The starting design is a 72-residue minibinder with three helices, set against a DUF4336 domain-containing protein.

Target sequence: MTELGLYTPLNTLKPVAAGIWIVDGPVVAMAALGLRMPFPTRMTVVRLPDGGLWCHSPIAPDADLFEAIDALGPVHHLVSPNLLHYAHIAAWKRRYPHATAWASPGVRQRAASQRIEVHFDADLDDAPPPDWAGSIEQLRFRGSRVMQEFVFLHGASGTLILTDLIENFELARLHGPMRWLARLGGVLDPDGKAPSDMRLTFLGRKRQARACLARMLAWRPQRVVLAHGRWFPDHAMAELRRAFRWLD

Starting design: DDIADELEDFLKDLSAIEAISVDEKLRVAITKLKKMIISIIDAIKDGDDEEKIEELLDELVKFLFNTFYNYD

Predicted complex (target, then binder):
Amino acid sequence: MTELGLYTPLNTLKPVAAGIWIVDGPVVAMAALGLRMPFPTRMTVVRLPDGGLWCHSPIAPDADLFEAIDALGPVHHLVSPNLLHYAHIAAWKRRYPHATAWASPGVRQRAASQRIEVHFDADLDDAPPPDWAGSIEQLRFRGSRVMQEFVFLHGASGTLILTDLIENFELARLHGPMRWLARLGGVLDPDGKAPSDMRLTFLGRKRQARACLARMLAWRPQRVVLAHGRWFPDHAMAELRRAFRWLD
Amino acid sequence: DDIADELEDFLKDLSAIEAISVDEKLRVAITKLKKMIISIIDAIKDGDDEEKIEELLDELVKFLFNTFYNYD
């Protein structure tokens, strides 16, 4: 029994497929007017053809993790896939000062509003930059009035990399009021999806979101990695169709 | 219609959160959120134009994110 339902071992590179790993991290606390919710964290690491590492949603710094990362290859890219996933970019930039930190729309303004100093060297765009074009496909998932997430496909392995567009918490790993809140948000495995408040941000703009979903499904991913909860090692197309049914 | 139905469902969620909340700031924030949602539902039922409904939805979502998505 894990204390906070974390995916132990933490800070450990876990192979997903050739050239792609996940690392499960400690919780990050999100506070809204006194309500604190511990979210388990997960980053994704891709080794690009040039040997450089592409790091998505970096988790809290850890000496053992950095040692394992260094043994794997040089860190070239730090990716903030939406305006909520920036918390550790600054620490990773300090450890890897030559890495390019890539911003999603609104993340600079969000970090400034939270008085968090973070420096982004570049901005994500609809097309992958030359740095990973041909290796990682990407798409700006549109429709939300406040938060647009970039989704990525690791082409060689058929791995779709999502962040908050699907959250899939296992009830047995949750404790206290989080069990109730996760049920209310509709994000409990096996019915994980965008939480209800995020789905609300798509009101009146679901046509755009459906177009993005269709493009994402056209990639025909074999698996889906998530930032929070149980990810989908197989049956990706079925899970995606189920998880986005609220767009119908 | 579909927008109003989804807003009404979210009101039920907010009422459930409000009922168990002991934090006064959270209760005040939830009350304001509920009033904004009811105003949008009323605007839809009154047949207000789509541009006004879009503005109200943008304001609602902005308030929701400013209130509930902080790392403090």
């Amino acid at each position: 029994m894990t204390e906070l339902g974390l995916y132990t071992p933490l800070n450990t590179l876990k192979p997903v497929a050739a050239g792609i790993w996940i690392v499960d991290g400690p919780v990050v606390a999100m506070a809204a007017l006194g309500l604190r919710m511990p979210f388990p964290t997960r980053m994704t690491v891709v080794r690009l053809p040039d040997g450089g590492l592409w790091c998505h949603s970096p988790i809290a710094p850890d000496a053992d993790l950095f040692e394992a990362i260094d043994a794997l290859g040089p860190v070239h890219h730090l990716v903030s896939p939406n305006l909520l996933h920036y918390a550790h970019i600054a620490a990773w930039k300090r450890r890897y000062p030559h890495a390019t930190a890539w911003a999603s729309p609104g993340v600079r303004q969000r970090a400034a509003s939270q008085r968090i100093e973070v420096h982004f060297d570049a901005d994500l765009d609809d097309a992958p930059p030359p740095d990973w074009a041909g290796s990682i496909e990407q798409l700006r998932f549109r429709g939300s009035r406040v938060m647009q997430e970039f989704v990525f496909l690791h082409g060689a392995s058929g791995t779709l990399i999502l962040t908050d567009l699907i959250e899939n918490f296992e009830l047995a790993r949750l404790h206290g009021p989080m069990r109730w809140l996760a049920r209310l948000g509709g994000v409990l495995d096996p019915d994980g999806k965008a939480p209800s408040d995020m789905r609300l941000t798509f009101l009146g703009r679901k046509r755009q979101a459906r177009a993005c979903l269709a493009r994402m499904l056209a990639w025909r991913p074999q698996r889906v990695v998530l930032a929070h909860g149980r990810w989908f090692p197989d049956h990706a197309m079925a899970e995606l169709r189920r998880a986005f049914r609220w767009l119908d | 219609d579909d927008i109003a139905d989804e807003l009404e469902d979210f009101l039920k969620d907010l009422s459930a959160i409000e009922a168990i909340s002991v934090d006064e700031k959270l209760r005040v924030a939830i009350t304001k959120l509920k009033k904004m949602i009811i105003s949008i539902i009323d605007a839809i039922k009154d047949g207000d134009d789509e541009e006004k409904i879009e503005e109200l939805l943008d304001e609602l979502v902005k308030f929701l994110f400013n209130t509930f998505y902080n790392y403090d």

The binder's first helix meets the target's Trp180, Leu200 and Leu203, and its second touches Leu33 and Leu35. Its third runs from the target's Arg145 and Arg205 past Asp197, ending in a tail near Ala31 and Gln114. All structures and binding outcomes here are computed, not measured.

Each mutant is built on and compared with the reference, the best design so far. Mutated residues are always the binder's, and the partners they touch are the target's.

We begin with aspartate 13 to isoleucine and isoleucine 20 to arginine. Asp13 grazes Leu184 and Ser196, while Ile20 rests on Trp180. The predicted outcome is a gain, making this the reference. Both keep their partners. Ile13 may suit the nearby leucine better than a charge does, and arginine can lie along an indole ring.

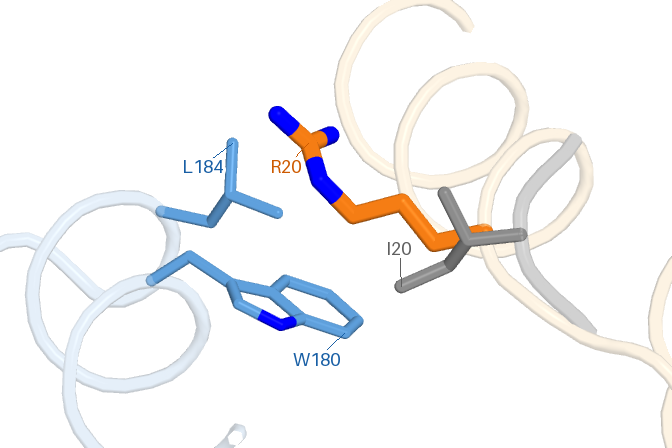
Isoleucine 20 to arginine near the target's Trp180 and Leu184, with the old side chain gray, the new orange and target residues blue. These views use one predicted model apiece and draw its polar contacts as dashes; only those that persist from model to model count as bonds in the text.

Consider phenylalanine 10 to leucine with tyrosine 69 to phenylalanine. Phe10 sits against Ser196, Asp197 and Leu200. Tyr69 contacts Met30 and Leu84 and hydrogen-bonds to Asp197 and, through its backbone, Arg110. Predicted binding worsens sharply. The mutant cannot be placed reliably, so the cause is unclear.

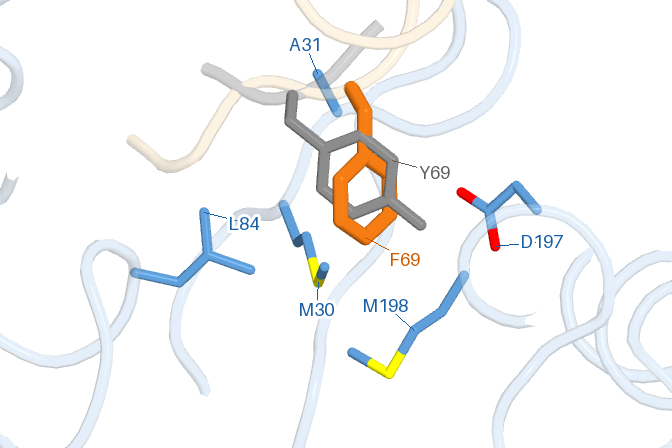
Tyrosine 69 to phenylalanine near the target's Met30, Leu84 and Asp197.

Here tyrosine 69 to phenylalanine joins arginine 20 to valine, glutamate 54 to tyrosine and valine 61 to methionine. Arg20 lies on Trp180, Glu54 pairs with Arg145 and Arg205, and Val61 touches Arg145 and Thr201. Modelled binding is greatly diminished. Met61 adds packing, but Tyr54 forfeits both salt bridges and Phe69 cannot hydrogen-bond to Asp197, losses that probably outweigh it.

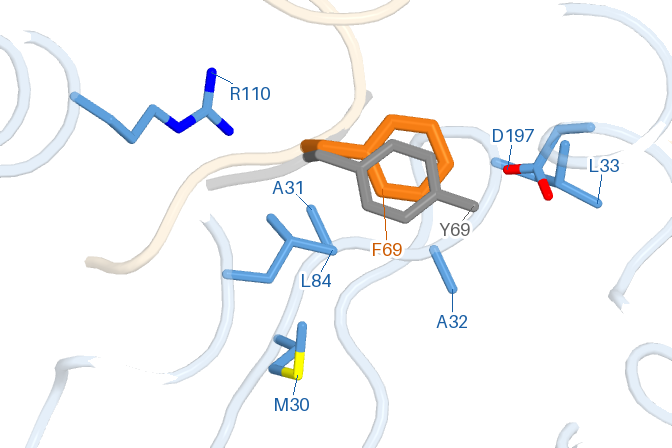
Tyrosine 69 to phenylalanine near the target's Leu84, Arg110 and Asp197.

Phenylalanine 10 to histidine and arginine 20 to tyrosine alter the contacts around Leu200 and Trp180. This mutant is predicted to engage the target less strongly than the reference. Tyr20 stays on Trp180. His10 hydrogen-bonds to the Ser196 backbone but leaves Asp197, suggesting that a larger, nonpolar ring fits better.

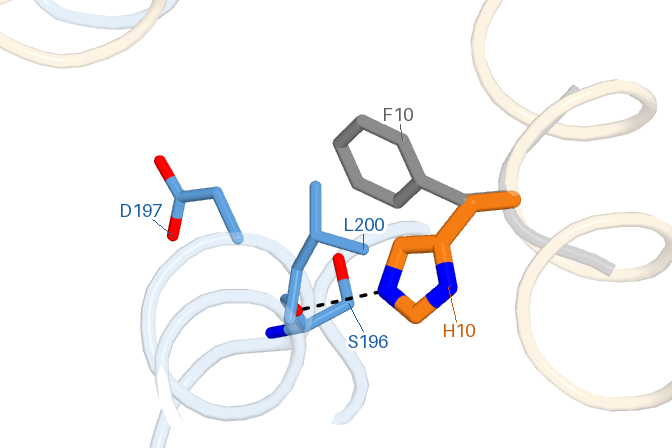
Phenylalanine 10 to histidine near the target's Ser196, Asp197 and Leu200.

Next, arginine 20 to valine, at Trp180, accompanies leucine 57 to aspartate, where the leucine spans Arg145 and Leu203. As I read the prediction, this is a large loss. Val20 keeps Trp180. Asp57 pairs with Arg145, but loses Leu203, and the binder's Glu54 loses its own bridge to Arg145. Hydrophobic packing seems to be spent on merely relocating a salt bridge.

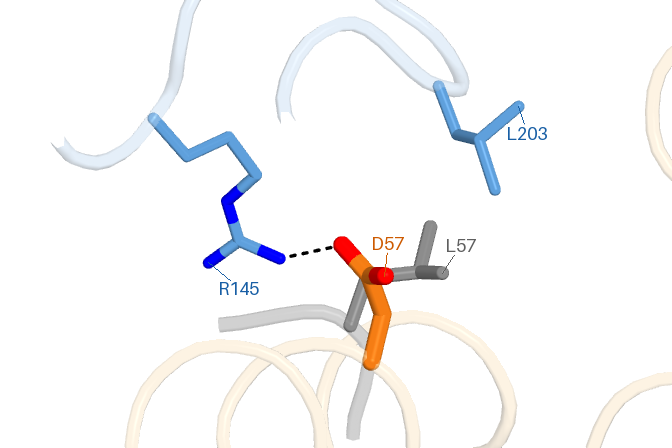
Leucine 57 to aspartate near the target's Arg145 and Leu203.

Take phenylalanine 10 to glutamine, isoleucine 13 to glycine, leucine 57 to phenylalanine and phenylalanine 68 to tyrosine. The first three sit by Leu200, Leu184 and Leu203 respectively, and Phe68 skims Ala31 to Leu33. Expected affinity ends up far lower. Phe57 holds its partners and Tyr68 settles closer, but Gln10 retains only Leu200 and Gly13 has no lasting contact. Glycine may also loosen the helix.

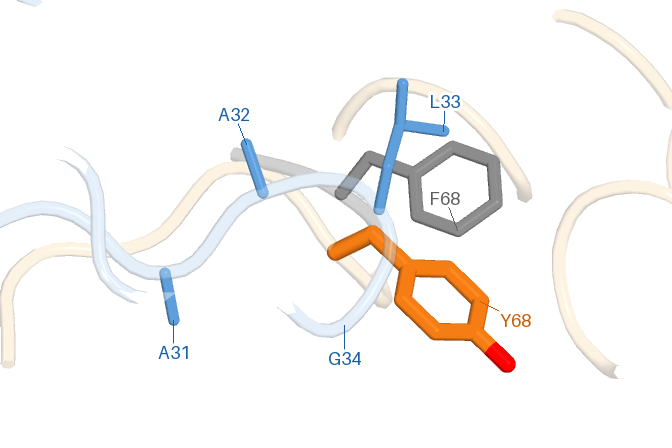
Phenylalanine 68 to tyrosine near the target's Ala31, Ala32 and Leu33.

Isoleucine 17 to leucine changes a Trp180 contact, and tyrosine 69 to arginine replaces the hydrogen-bond donor to Asp197. The computed outcome is a gain, and both mutations enter the reference. Leu17 stays on Trp180. Arg69 preserves the packing on Met30 and Leu84 while forming a salt bridge with Asp197. That charge pairing is a plausible explanation, though it is not tested alone.

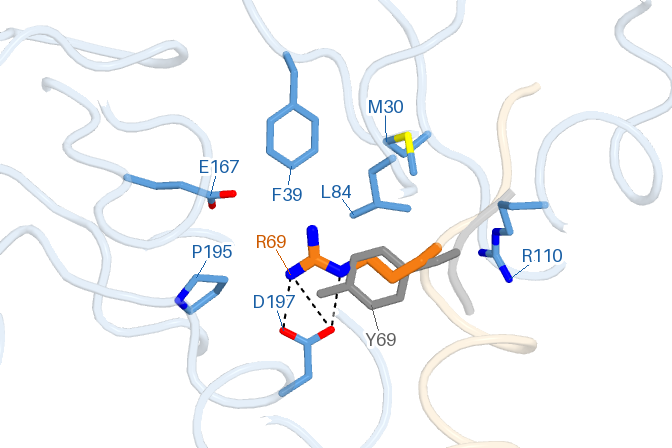
Tyrosine 69 to arginine near the target's Met30, Leu84 and Asp197.

Consider glutamate 6 to aspartate, glutamate 54 to aspartate, glutamate 59 to alanine and threonine 67 to valine. Glu6 touches Leu203 and pairs with Lys206, Glu54 pairs with Arg145 and Arg205, Glu59 has no regular partner, and Thr67 brushes Ala31 to Leu33. Predicted binding stays about level. Both shorter acids keep their salt bridges, so charge apparently matters more than reach.

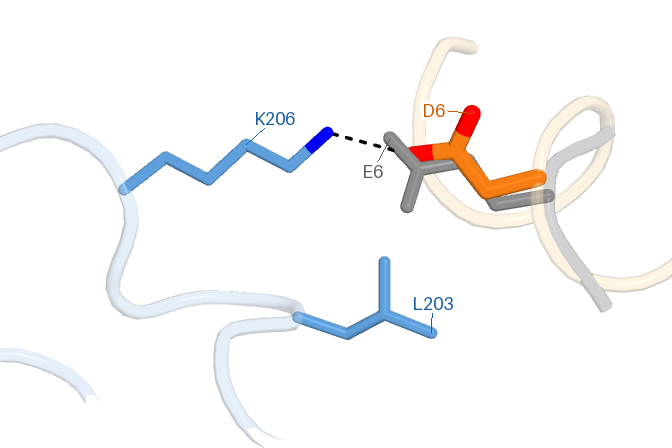
Glutamate 6 to aspartate near the target's Leu203 and Lys206.

Here glutamate 6 to aspartate comes with leucine 17 to tyrosine, arginine 20 to glutamate and glutamate 54 to glutamine, affecting the Lys206 bridge, two Trp180 contacts and the arginine bridges. Modelled binding is diminished. Tyr17 gains contacts, but Gln54 manages only a hydrogen bond to Arg145. Neutralizing that acid may be costly, as may setting Glu20 against an aromatic ring.

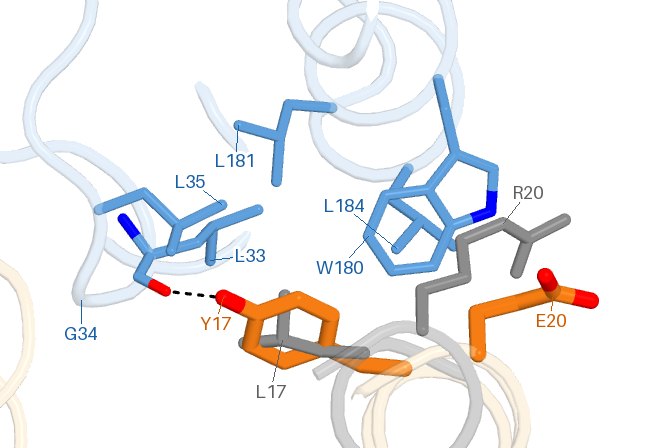
Leucine 17 to tyrosine and arginine 20 to glutamate near the target's Leu33, Trp180 and Leu184.

Glutamate 6 to aspartate, beside Lys206, now accompanies valine 61 to serine, where the valine touches Arg145, Val146 and Thr201. The mutant is predicted to bind about as strongly as the reference. Ser61 gives up Val146, while the binder's Asp58 picks up a bridge to Arg205, perhaps compensating.

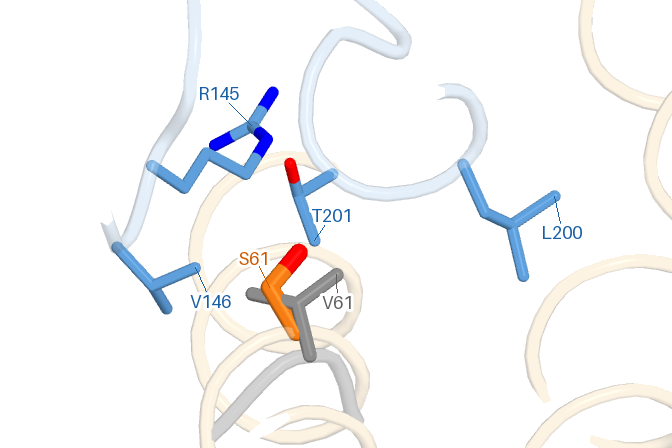
Valine 61 to serine near the target's Arg145, Val146 and Thr201.

Leucine 17 to glutamate and arginine 20 to glycine alter the Trp180 contacts. With them come phenylalanine 65 to leucine, whose ring meets Leu84, Val146, Met147 and Thr201, and arginine 69 to methionine, at Asp197. I read the prediction as a heavy loss. Leu65 keeps only Val146 of those partners, Met69 cannot form the salt bridge, and Gly20 hardly reaches Trp180. Several anchors appear to weaken together.

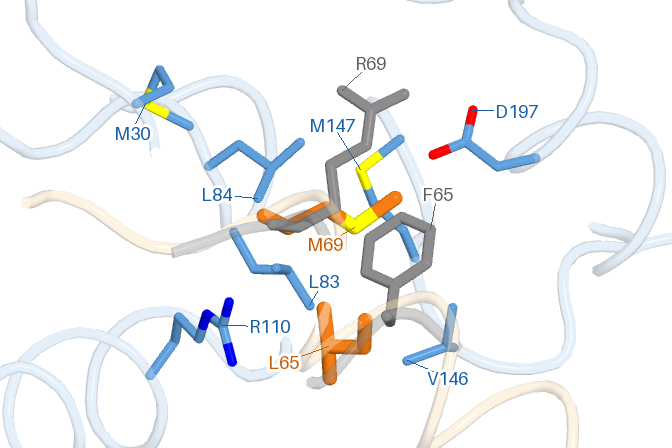
Arginine 69 to methionine and phenylalanine 65 to leucine near the target's Leu84, Val146, Met147 and Asp197.

Try glutamate 6 to lysine, at the Lys206 bridge, with alanine 29 to serine, where the alanine grazes Leu33. Expected affinity is lower. Ser29 drops that faint contact. Lys6 still touches Leu203 but puts a positive charge beside Lys206, so repulsion is the likelier cause.

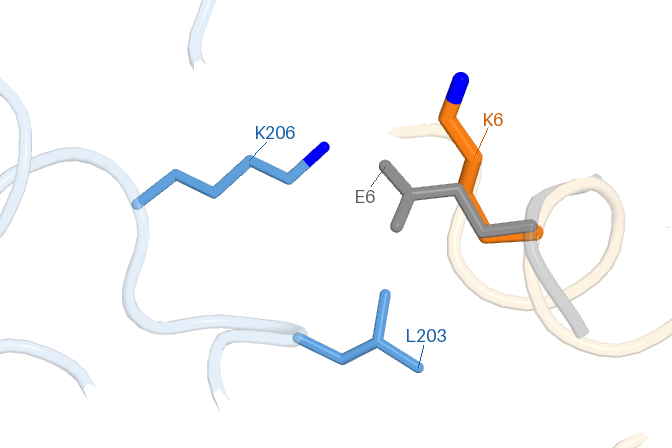
Glutamate 6 to lysine near the target's Leu203 and Lys206.

Arginine 20 to valine, at Trp180, now joins asparagine 70 to glutamine, tyrosine 71 to glutamate and aspartate 72 to glutamate. Asn70 bonds to Ala31 and Gln114, Tyr71 nestles among Val28, Met30, Leu84, Tyr86 and Ala87, and Asp72 pairs with Arg36. The predicted outcome is a wash. Gln70 and Glu72 make only light contact, but Glu71 takes over bonds to Ala31 and Arg36. The tail seems able to rearrange.

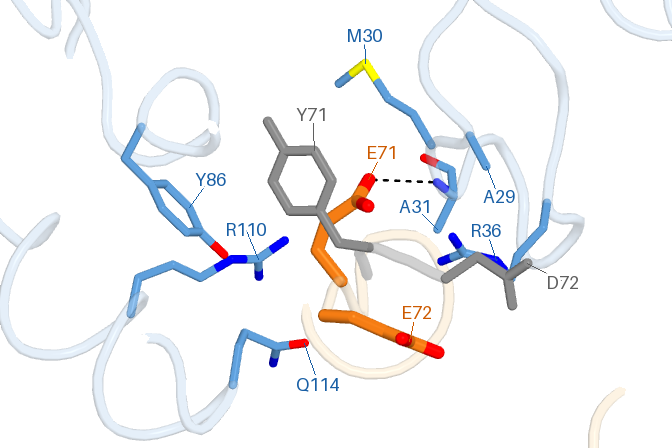
Tyrosine 71 to glutamate and aspartate 72 to glutamate near the target's Ala31, Arg36 and Gln114.

Consider glutamate 6 to alanine, isoleucine 13 to proline, arginine 20 to lysine and valine 61 to alanine, beside Lys206, Leu184, Trp180 and Thr201 respectively. Predicted binding worsens greatly. Ala61 keeps its partners, but the Lys206 bridge disappears, and both Lys20 and the binder's Leu17 leave Trp180. Proline may distort the first helix.

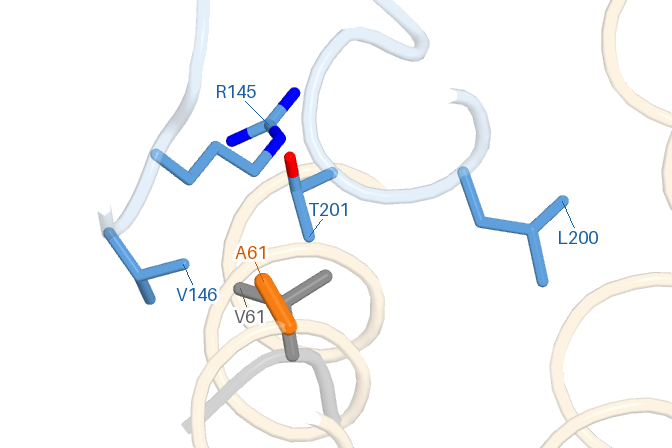
Valine 61 to alanine near the target's Arg145, Val146 and Thr201.

Here we examine aspartate 23 to glutamate, leucine 64 to proline, asparagine 70 to threonine and tyrosine 71 to arginine. Asp23 skims Leu33 and Gly34, Leu64 contacts Asp197 and Leu200, and the tail pair grips Ala31, Leu84 and Gln114. Modelled binding is severely diminished. Pro64 loses both partners and probably disrupts the third helix, while the tail sheds its bonds to Leu84 and Gln114.

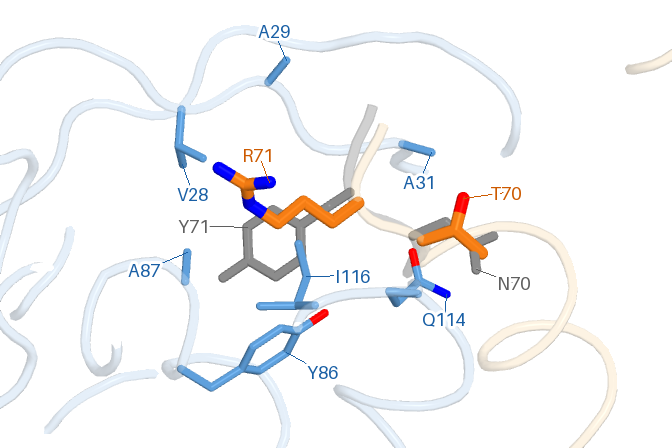
Tyrosine 71 to arginine and asparagine 70 to threonine near the target's Val28, Ala31, Ala87 and Gln114.

Lysine 62 to methionine changes a faint Val146 contact, and tyrosine 71 to phenylalanine removes a hydroxyl near the Leu84 backbone. The mutant is predicted to bind much as the reference does. Met62 sits closer to Val146. Phe71 loses the Leu84 hydrogen bond but keeps Val28, Met30 and Tyr86, suggesting that the bond is dispensable or its loss offset.

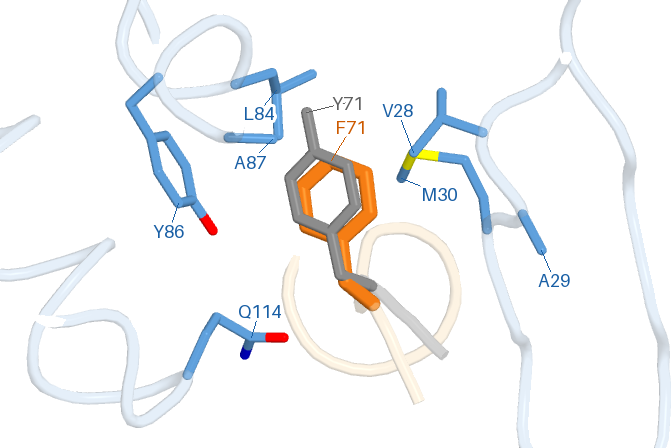
Tyrosine 71 to phenylalanine near the target's Val28, Met30, Leu84 and Tyr86.

Now combine glutamate 54 to aspartate and valine 61 to serine, both touching Arg145, with threonine 67 to valine and asparagine 70 to glycine, both by Ala31. I read the prediction as a gain, and this becomes the reference. Asp54 keeps both bridges and adds a backbone hydrogen bond to Arg145, and the binder's Asp58 gains Arg205. Gly70 loses the bonds to Ala31 and Gln114 but may let the tail resettle. The other three mutations each appeared in neutral mutants, so either glycine or the combination could be responsible.

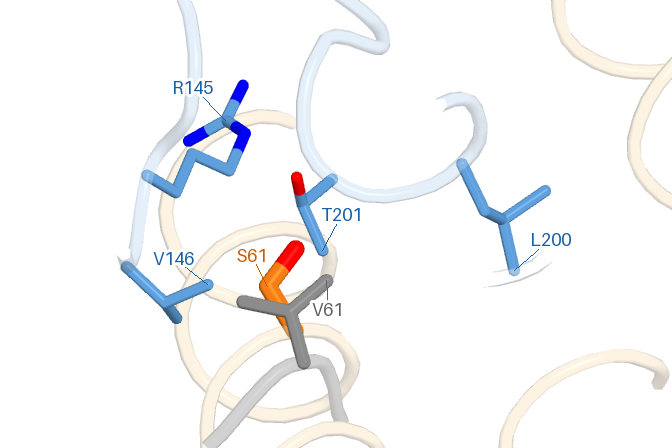
Valine 61 to serine near the target's Arg145, Val146 and Thr201.

This design is the best overall, with a confidently modelled interface and far better predicted binding than the start. It carries Ile13, Leu17, Arg20, Asp54, Ser61, Val67, Arg69 and Gly70.

Final design: DDIADELEDFLKILSALEARSVDEKLRVAITKLKKMIISIIDAIKDGDDEEKIDELLDELSKFLFNVFRGYD

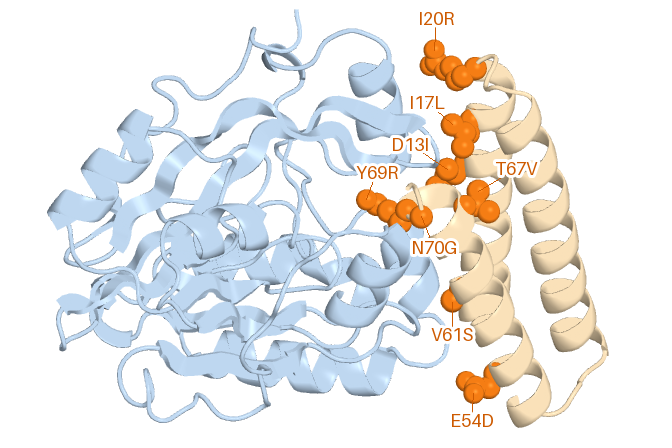
The final complex, with the target pale blue, the binder pale orange and side chains that differ from the start as orange spheres.

For this target, the predictions favor complementary charges around a hydrophobic center. The binder does best with acids at 54 and 58 facing the target's Arg145 and Arg205, an acid at 6 facing Lys206, and arginine at 69 facing Asp197. Between them, the favored binder residues are Phe10 and Leu64 on Leu200, Leu57 on Leu203, and Phe65 on Val146 and Met147, with Leu17 and Arg20 covering Trp180. Binder position 61 accepts valine or serine, and the tail tolerates several arrangements.

Because the mutations come in groups, these preferences are inferences. The predictions argue against a positive charge at binder position 6, uncharged residues at 54, smaller side chains at 10 or 65, an acid at 57, losing the side-chain bond from 69 to the target's Asp197, and proline or glycine within the contacting helices.